# Binding the exposed strands of an Enterobacteriaceae ATPase

An exposed β-strand poses a double problem for a binder: its backbone amides and carbonyls need precisely placed hydrogen-bond partners, while the side chains beside them need a complementary surface. The target here, an ATPase from Enterobacteriaceae (possibly a single domain of it), offered such strands to a 66-residue minibinder. All structures and binding outcomes below were computed, and none was measured.

Target sequence: MHQSGSVSLCRSAISVLVATALYSPIALASTVEYGETVDGVGLEKDIQLVYGTANNTKINPGGEQHIKEFGVSSNTEINGGYQYIEMNGTAEYSVLNDGYQIVQMGGAVNQTTLNNGVLQVYGARLAP

Starting binder: QIIFKPKKGGNPPPNLDLAGPDLPLTITIRVEDGDVEIEVEPEELTEETEEAIEELVEAIIEAFSQ

Predicted structure:
Amino acid sequence: MHQSGSVSLCRSAISVLVATALYSPIALASTVEYGETVDGVGLEKDIQLVYGTANNTKINPGGEQHIKEFGVSSNTEINGGYQYIEMNGTAEYSVLNDGYQIVQMGGAVNQTTLNNGVLQVYGARLAP
Amino acid sequence: QIIFKPKKGGNPPPNLDLAGPDLPLTITIRVEDGDVEIEVEPEELTEETEEAIEELVEAIIEAFSQ
Repeated sequence: MHQSGSVSLCRSAISVLVATALYSPIALASTVEYGETVDGVGLEKDIQLVYGTANNTKINPGGEQHIKEFGVSSNTEINGGYQYIEMNGTAEYSVLNDGYQIVQMGGAVNQTTLNNGVLQVYGARLAP
Repeated sequence: QIIFKPKKGGNPPPNLDLAGPDLPLTITIRVEDGDVEIEVEPEELTEETEEAIEELVEAIIEAFSQ
């Protein structure tokens, strides 16, 4: 097996992993898989990736929820973190009390209540 | 950058239905202690984007005035 770069790639991969663990904040990420549903998750310095369905998520400072393609979140409380809605993702009945709701190109939000904070929409239009 | 400030102390914040398809503009709605600012950043001002901006902003302002 002749892979002259294999030793270098292994060292590089190990170095990157070690450096990340020592010098970068570690964000814990969880994934809601396609066809799965989770309920009542709290996010504090955590990242939730939603390909399925997330209900009643609370996003606190440092927390992030990323609604991926065909993912849906319902009844999310945003209390100082970030909710990102990516292309073909949807957030329904979100309540923004502080922090950010960011709708990327092709994403949609329905029935968001803006009590306090920032809603930003790229490629903006009203949803049908 | 275009900034709109709906009247303070009127109706509660509306439920908003927004999507991000196909317009060359970014809209930002900022609410702080009941003060609302609507910022619009068009990529380019064309006749089509101007019409779209006016329609969108009027709808948002109307939602805050209900």

In the starting model, the binder's second strand, around Leu18, ran along target residues Gly106 to Thr113 and also paired with Arg125 and Ala127. Its third strand, Leu25 to Val31, followed target residues Gly117 to Ala124. A script made each mutant from the incumbent, the best design up to that point.

## The turn and third strand near target Arg125

The p.Gly20Asn mutant was predicted to bind about as well as the starting design, which remained the incumbent. Gly20, at the end of the binder's second strand, had made backbone hydrogen bonds with target Gly106 and Gly107. Asparagine gave these up and leaned on target Arg125. The binder also shifted, bringing its Ile3 against target Gln111 and its Lys5 against target Thr113, which may have offset the losses.

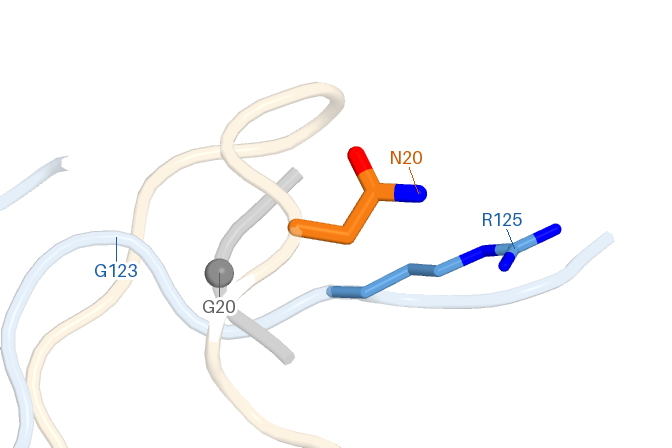
The p.Gly20Asn site, with the old binder overlaid on the new pose, the old residue in gray, the new one in orange, and target Gly123 and Arg125 in blue. These views use one predicted model apiece and draw its polar contacts as dashes; the description keeps to bonds found in a majority of the models.

The thing to know about p.Leu23Ala is that it left the predicted interaction much as it was, and it was not kept. Leu23, in the binder's turn between the second and third strands, had rested on target Ala124, whereas alanine only grazed Gly123, Ala124 and Arg125. The larger side chain apparently contributed little.

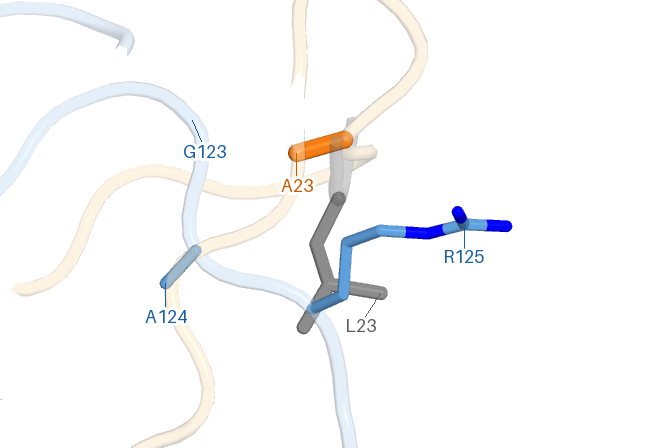
The p.Leu23Ala site beside target Gly123, Ala124 and Arg125.

Following p.Pro21Met, the modelled complex was more stable, and this mutant became the incumbent. In the same turn, methionine kept proline's contact with target Arg125 and added a backbone hydrogen bond with target Gly123, although binder Asp17 lost a hydrogen bond to target Gln111. Proline has a constrained backbone and no amide hydrogen, so replacing it plausibly let the turn pair more fully with the target.

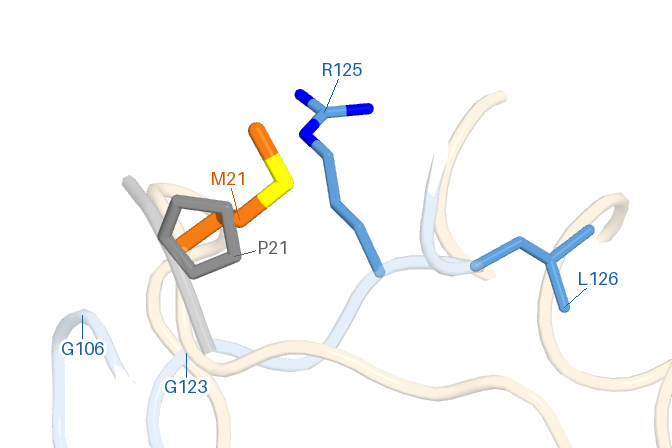
The p.Pro21Met site with target Gly106, Gly123, Arg125 and Leu126.

The p.Ile27Leu mutant was predicted to bind better and was carried forward together with Met21. At this third-strand position, both isomers paired with the backbone of target Val121 and lay against Ala124. Elsewhere, binder Asp17 regained its bond to target Gln111. Moving the side-chain branch away from the backbone may have eased the fit, but the local contacts showed no clear cause.

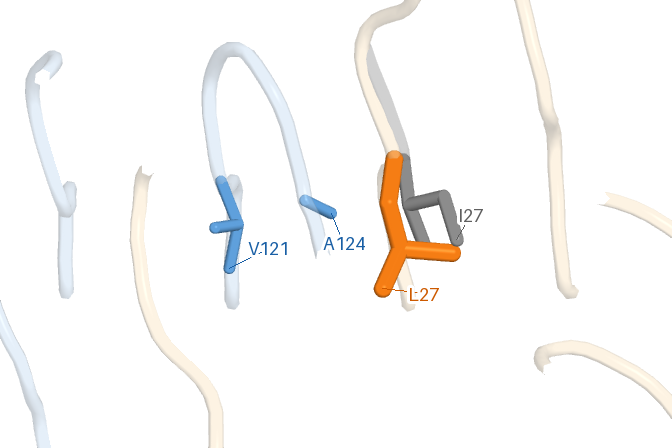
The p.Ile27Leu site next to target Val121 and Ala124.

## The first and second strands and the adjoining turn

The main point about p.Lys7Gly is that it weakened the predicted interaction, so it was dropped. Lys7, in the binder's first strand, had made no lasting contact with the target. Glycine formed a backbone hydrogen bond with target Leu114, and the binder moved so that its N-terminus met target Val103 and Val109. Meanwhile, binder Pro13 left target Thr113 and Asn115. The new contacts seemingly did not repay the rearrangement.

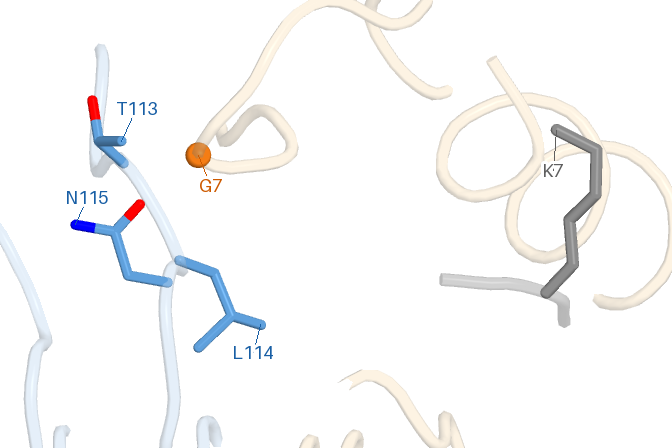
The p.Lys7Gly site with target Thr113, Leu114 and Asn115, the old binder overlaid on the new pose.

After p.Gly20Pro, the computed complex was far less stable than the incumbent's. Proline pressed against target Gly106 and Ala108 but lacked glycine's backbone bonds to Gly106 and Gly107. Asparagine had lost those bonds at no evident cost, so their absence alone was an unlikely explanation. The rigid ring probably also denied the strand a workable alternative shape.

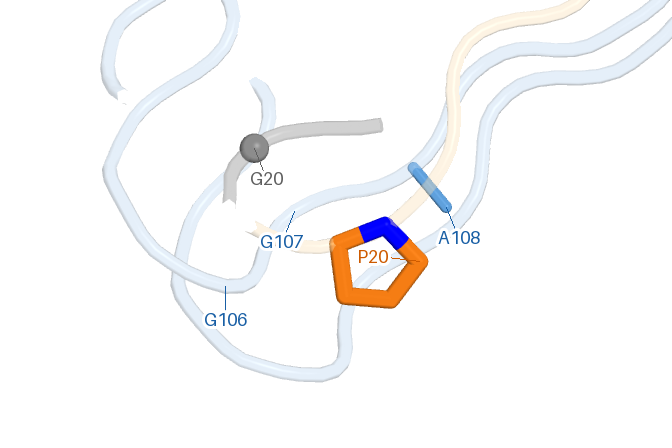
The p.Gly20Pro site with target Gly106, Gly107 and Ala108, the old binder overlaid on the new pose.

The p.Met21Leu mutant bound worse in the prediction, and methionine stayed. Leucine preserved both the backbone bond with target Gly123 and the contact with Arg125, so an available backbone amide was not the whole story. Binder Asp17 lost its bond to target Gln111, but that had also happened when methionine was introduced. An unbranched, flexible chain may simply have lain better along the arginine.

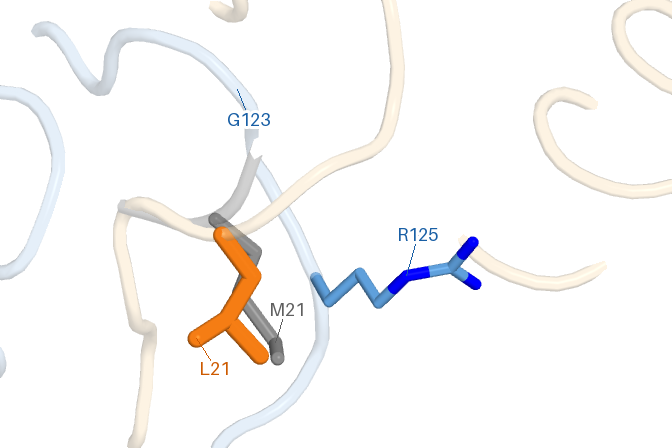
The p.Met21Leu site near target Gly123 and Arg125.

What mattered about p.Leu18Val was that it greatly weakened the modelled interaction. From the binder's second strand, Leu18 had reached a hydrophobic cluster of target Leu119, Val121 and Leu126. Valine kept the backbone pairing with target Val109 and touched Val109 and Val121, but no longer met either leucine. Leu56 in the binder's helix also lost contact with target Ala124 and Arg125. Valine, though a good strand former, was probably too short, and it was rejected.

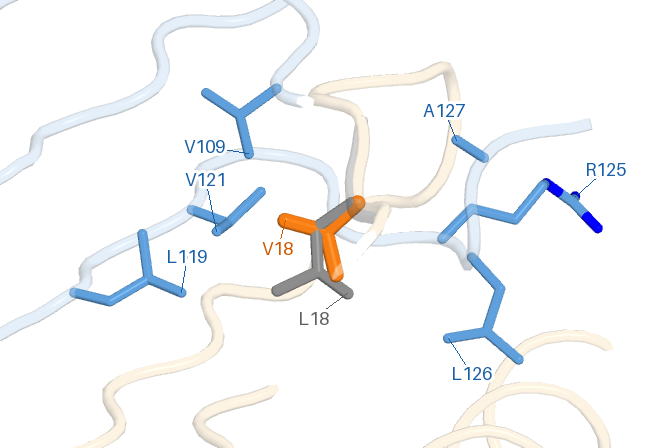
The p.Leu18Val site among target Val109, Leu119, Val121 and Leu126.

Following p.Pro6Trp, the complex was predicted to be far more stable, and Trp6 joined Met21 and Leu27 in the incumbent. Neither proline nor tryptophan at this first-strand position touched the target consistently, so direct contact did not explain the gain. Elsewhere, binder Pro14 settled against target Leu114, and binder Asn15 gained a hydrogen bond to the backbone of target Gln111. Removing a proline from a strand, adding a large aromatic group, or both may have steadied the binder's own fold.

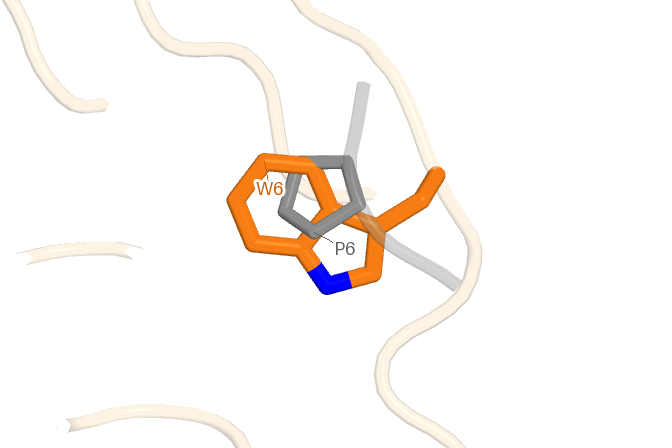
The p.Pro6Trp site, with no target residue near enough to be drawn.

Made again in the Trp6 incumbent, the p.Leu18Val mutant was predicted to bind far worse. Valine once more touched target Val109 and Val121 while missing Leu119 and Leu126, and the contacts just gained by binder Pro14 and Asn15 disappeared. A similar penalty in both backgrounds supported the inference that this position needed leucine's reach.

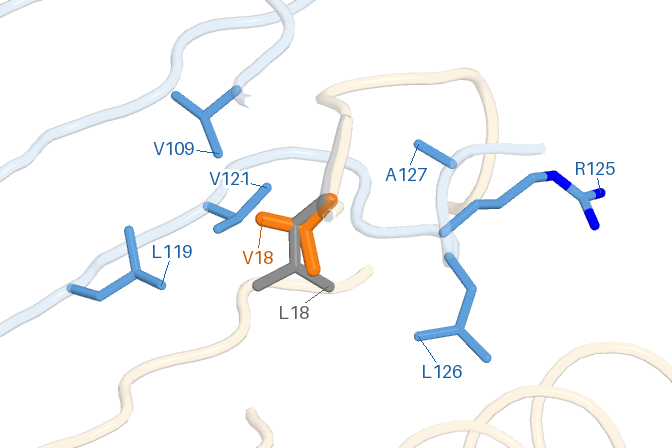
The p.Leu18Val site in the Trp6 background, with target Val109, Leu119, Val121 and Leu126.

The thing to note about p.Asp17Asn is that it made little difference to the computed interaction, so aspartate was retained. In the second strand, asparagine still bonded to the backbones of target Gln111 and Ala127, but not to the Gln111 side chain. Binder Asn15 also lost hydrogen bonds to target Gln111 and Thr113. Neither the negative charge nor these bonds seemed essential, perhaps because water could satisfy the same groups.

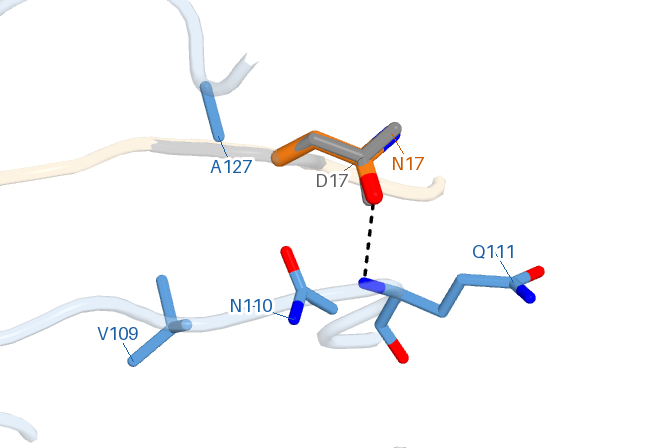
The p.Asp17Asn site with target Val109, Asn110, Gln111 and Ala127.

With p.Ala19Pro, the modelled complex was much less stable, and the incumbent stood. Binder Ala19 had touched target Ala108 and Ala127 and paired with the backbone of Arg125. Proline lay against target Leu126 and Ala127 without that pairing, as might be expected of a residue with no amide hydrogen. The disturbance appeared to spread along the second strand: binder Leu18 lost contact with target Val121, and binder Gly20 lost its bond with target Gly106.

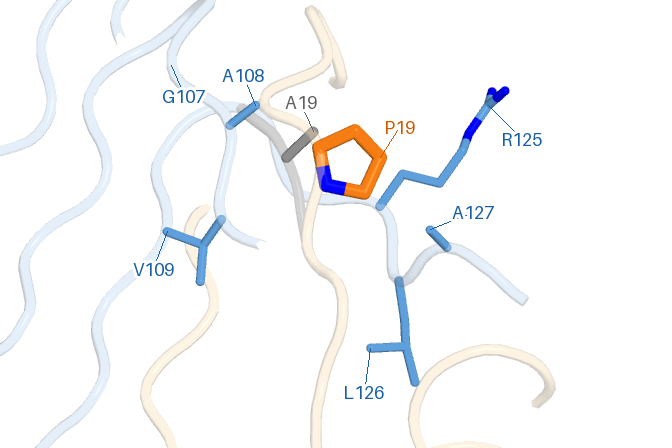
The p.Ala19Pro site with target Ala108, Arg125, Leu126 and Ala127.

## The turn at target Gly123 and the patch at Leu114 and Leu119

The p.Met21Pro mutant, which restored the starting residue, was predicted to bind far worse than the incumbent. Proline lost both the backbone bond with target Gly123 and the contact with Arg125, and sat against target Met105 and Gly106 instead. This agreed with the earlier suggestion that the ring kept the turn from pairing fully.

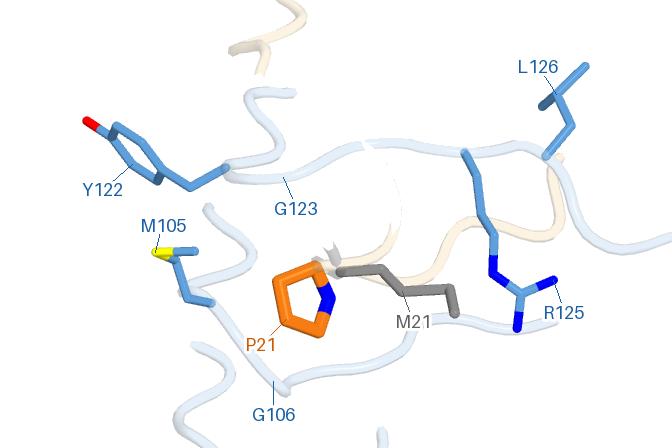
The p.Met21Pro site with target Met105, Gly106, Gly123 and Arg125.

The main point about p.Ile29His is that it sharply weakened the predicted interaction. Ile29, in the binder's third strand, had covered target Leu114 and Leu119. Histidine kept the backbone bond with Leu119, but its side chain met only Leu114. Binder Pro13 came away from target Thr113 and Asn115, and binder Pro14 lost its backbone bond with Leu114. A flat, polar ring was presumably a poor match for this aliphatic patch, and isoleucine stayed.

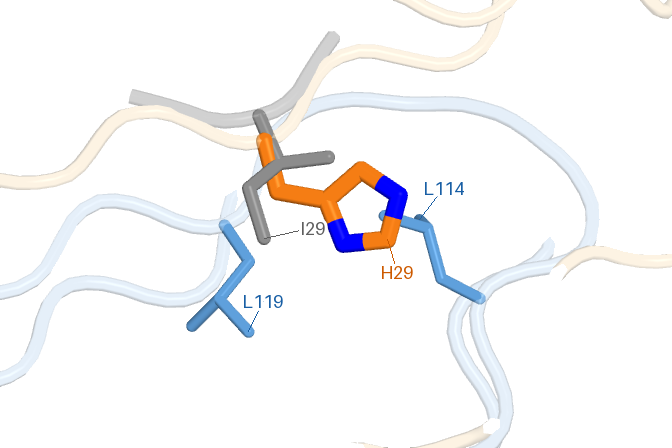
The p.Ile29His site facing target Leu114 and Leu119.

Following p.Met21Val, the computed complex was less stable, and the replacement was discarded. Valine only brushed target Tyr122 and Gly123, without methionine's backbone bond or its contact with Arg125. The neighbouring binder residue Asp22 also lost its salt bridge to that arginine. A short, β-branched side chain seemed unable to hold the turn as methionine had.

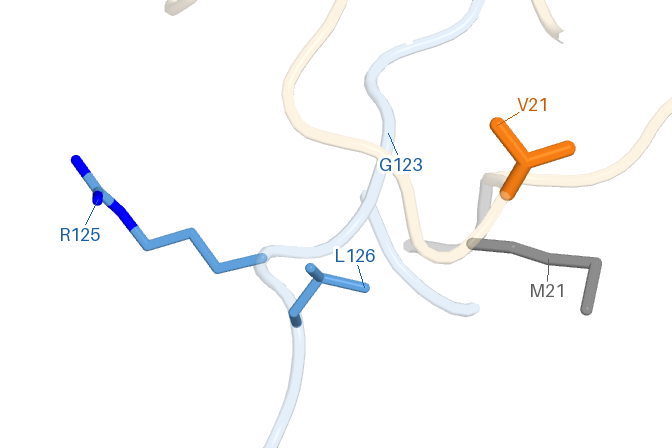
The p.Met21Val site near target Gly123, Arg125 and Leu126.

The p.Ile29Tyr mutant bound far worse than the incumbent in the model. Tyrosine retained isoleucine's contacts with target Leu114 and Leu119, including the backbone bond. As with histidine, however, binder Pro13 parted from target Thr113 and Asn115, and binder Pro14 lost its bond with Leu114. The shared losses suggested a problem of shape, with either aromatic ring displacing the nearby binder loop.

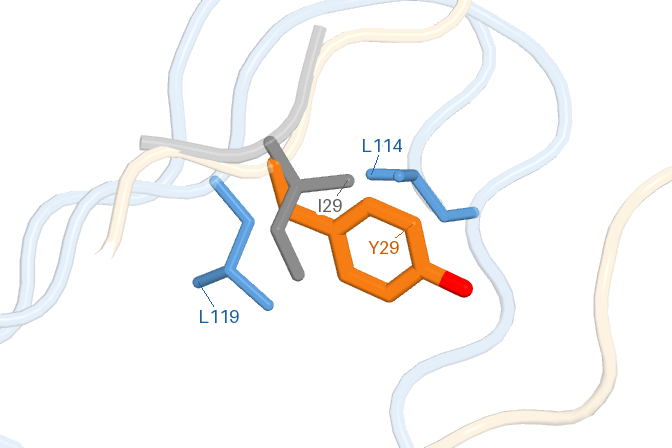
The p.Ile29Tyr site facing target Leu114 and Leu119.

## The polar surface at target Gln111 and Thr113

The thing to know about p.Asn15Gln is that it left predicted binding about the same, and the incumbent was unchanged. Asn15, at the start of the binder's second strand, had hydrogen-bonded to target Gln111 and Thr113. The longer glutamine rested against both without those bonds. As at position 17, the exact side-chain bonding appeared to matter little.

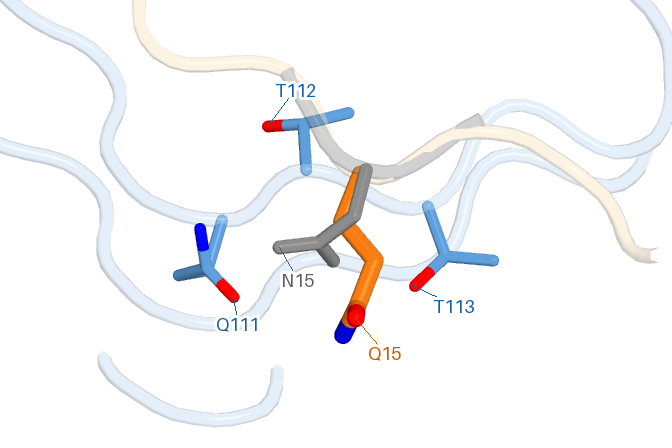
The p.Asn15Gln site beside target Gln111, Thr112 and Thr113.

## The interface as a whole

The best design was p.Pro6Trp + p.Pro21Met + p.Ile27Leu. It was predicted to bind far better than the starting binder, and its interface was modelled with confidence.

Final binder: QIIFKWKKGGNPPPNLDLAGMDLPLTLTIRVEDGDVEIEVEPEELTEETEEAIEELVEAIIEAFSQ

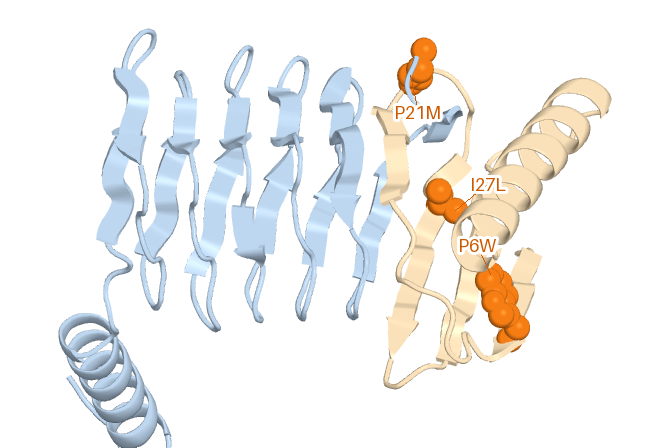
The final complex, with the target in pale blue, the binder in pale orange, and the side chains from p.Pro6Trp + p.Pro21Met + p.Ile27Leu as orange spheres.

The predictions favored a binder that paired its second and third strands with the target's backbone and laid aliphatic side chains over target Leu114, Leu119, Val121 and Leu126. Among the residues tried, that meant leucine's reach at binder position 18, leucine over isoleucine at 27, and isoleucine at 29. In the turn, they favored flexible methionine at 21, bonded to target Gly123 and lying along Arg125. Away from the contact surface, tryptophan was strongly preferred to proline at binder position 6, possibly through an effect on the fold.

Binder positions 15, 17 and 23 each tolerated the replacement tried, and position 20 accepted asparagine with a shift in pose. The choices to avoid, according to the predictions, were leucine or valine at 21 and glycine at 7, and above all proline at 19, 20 or 21, the shorter valine at 18, and an aromatic ring at 29.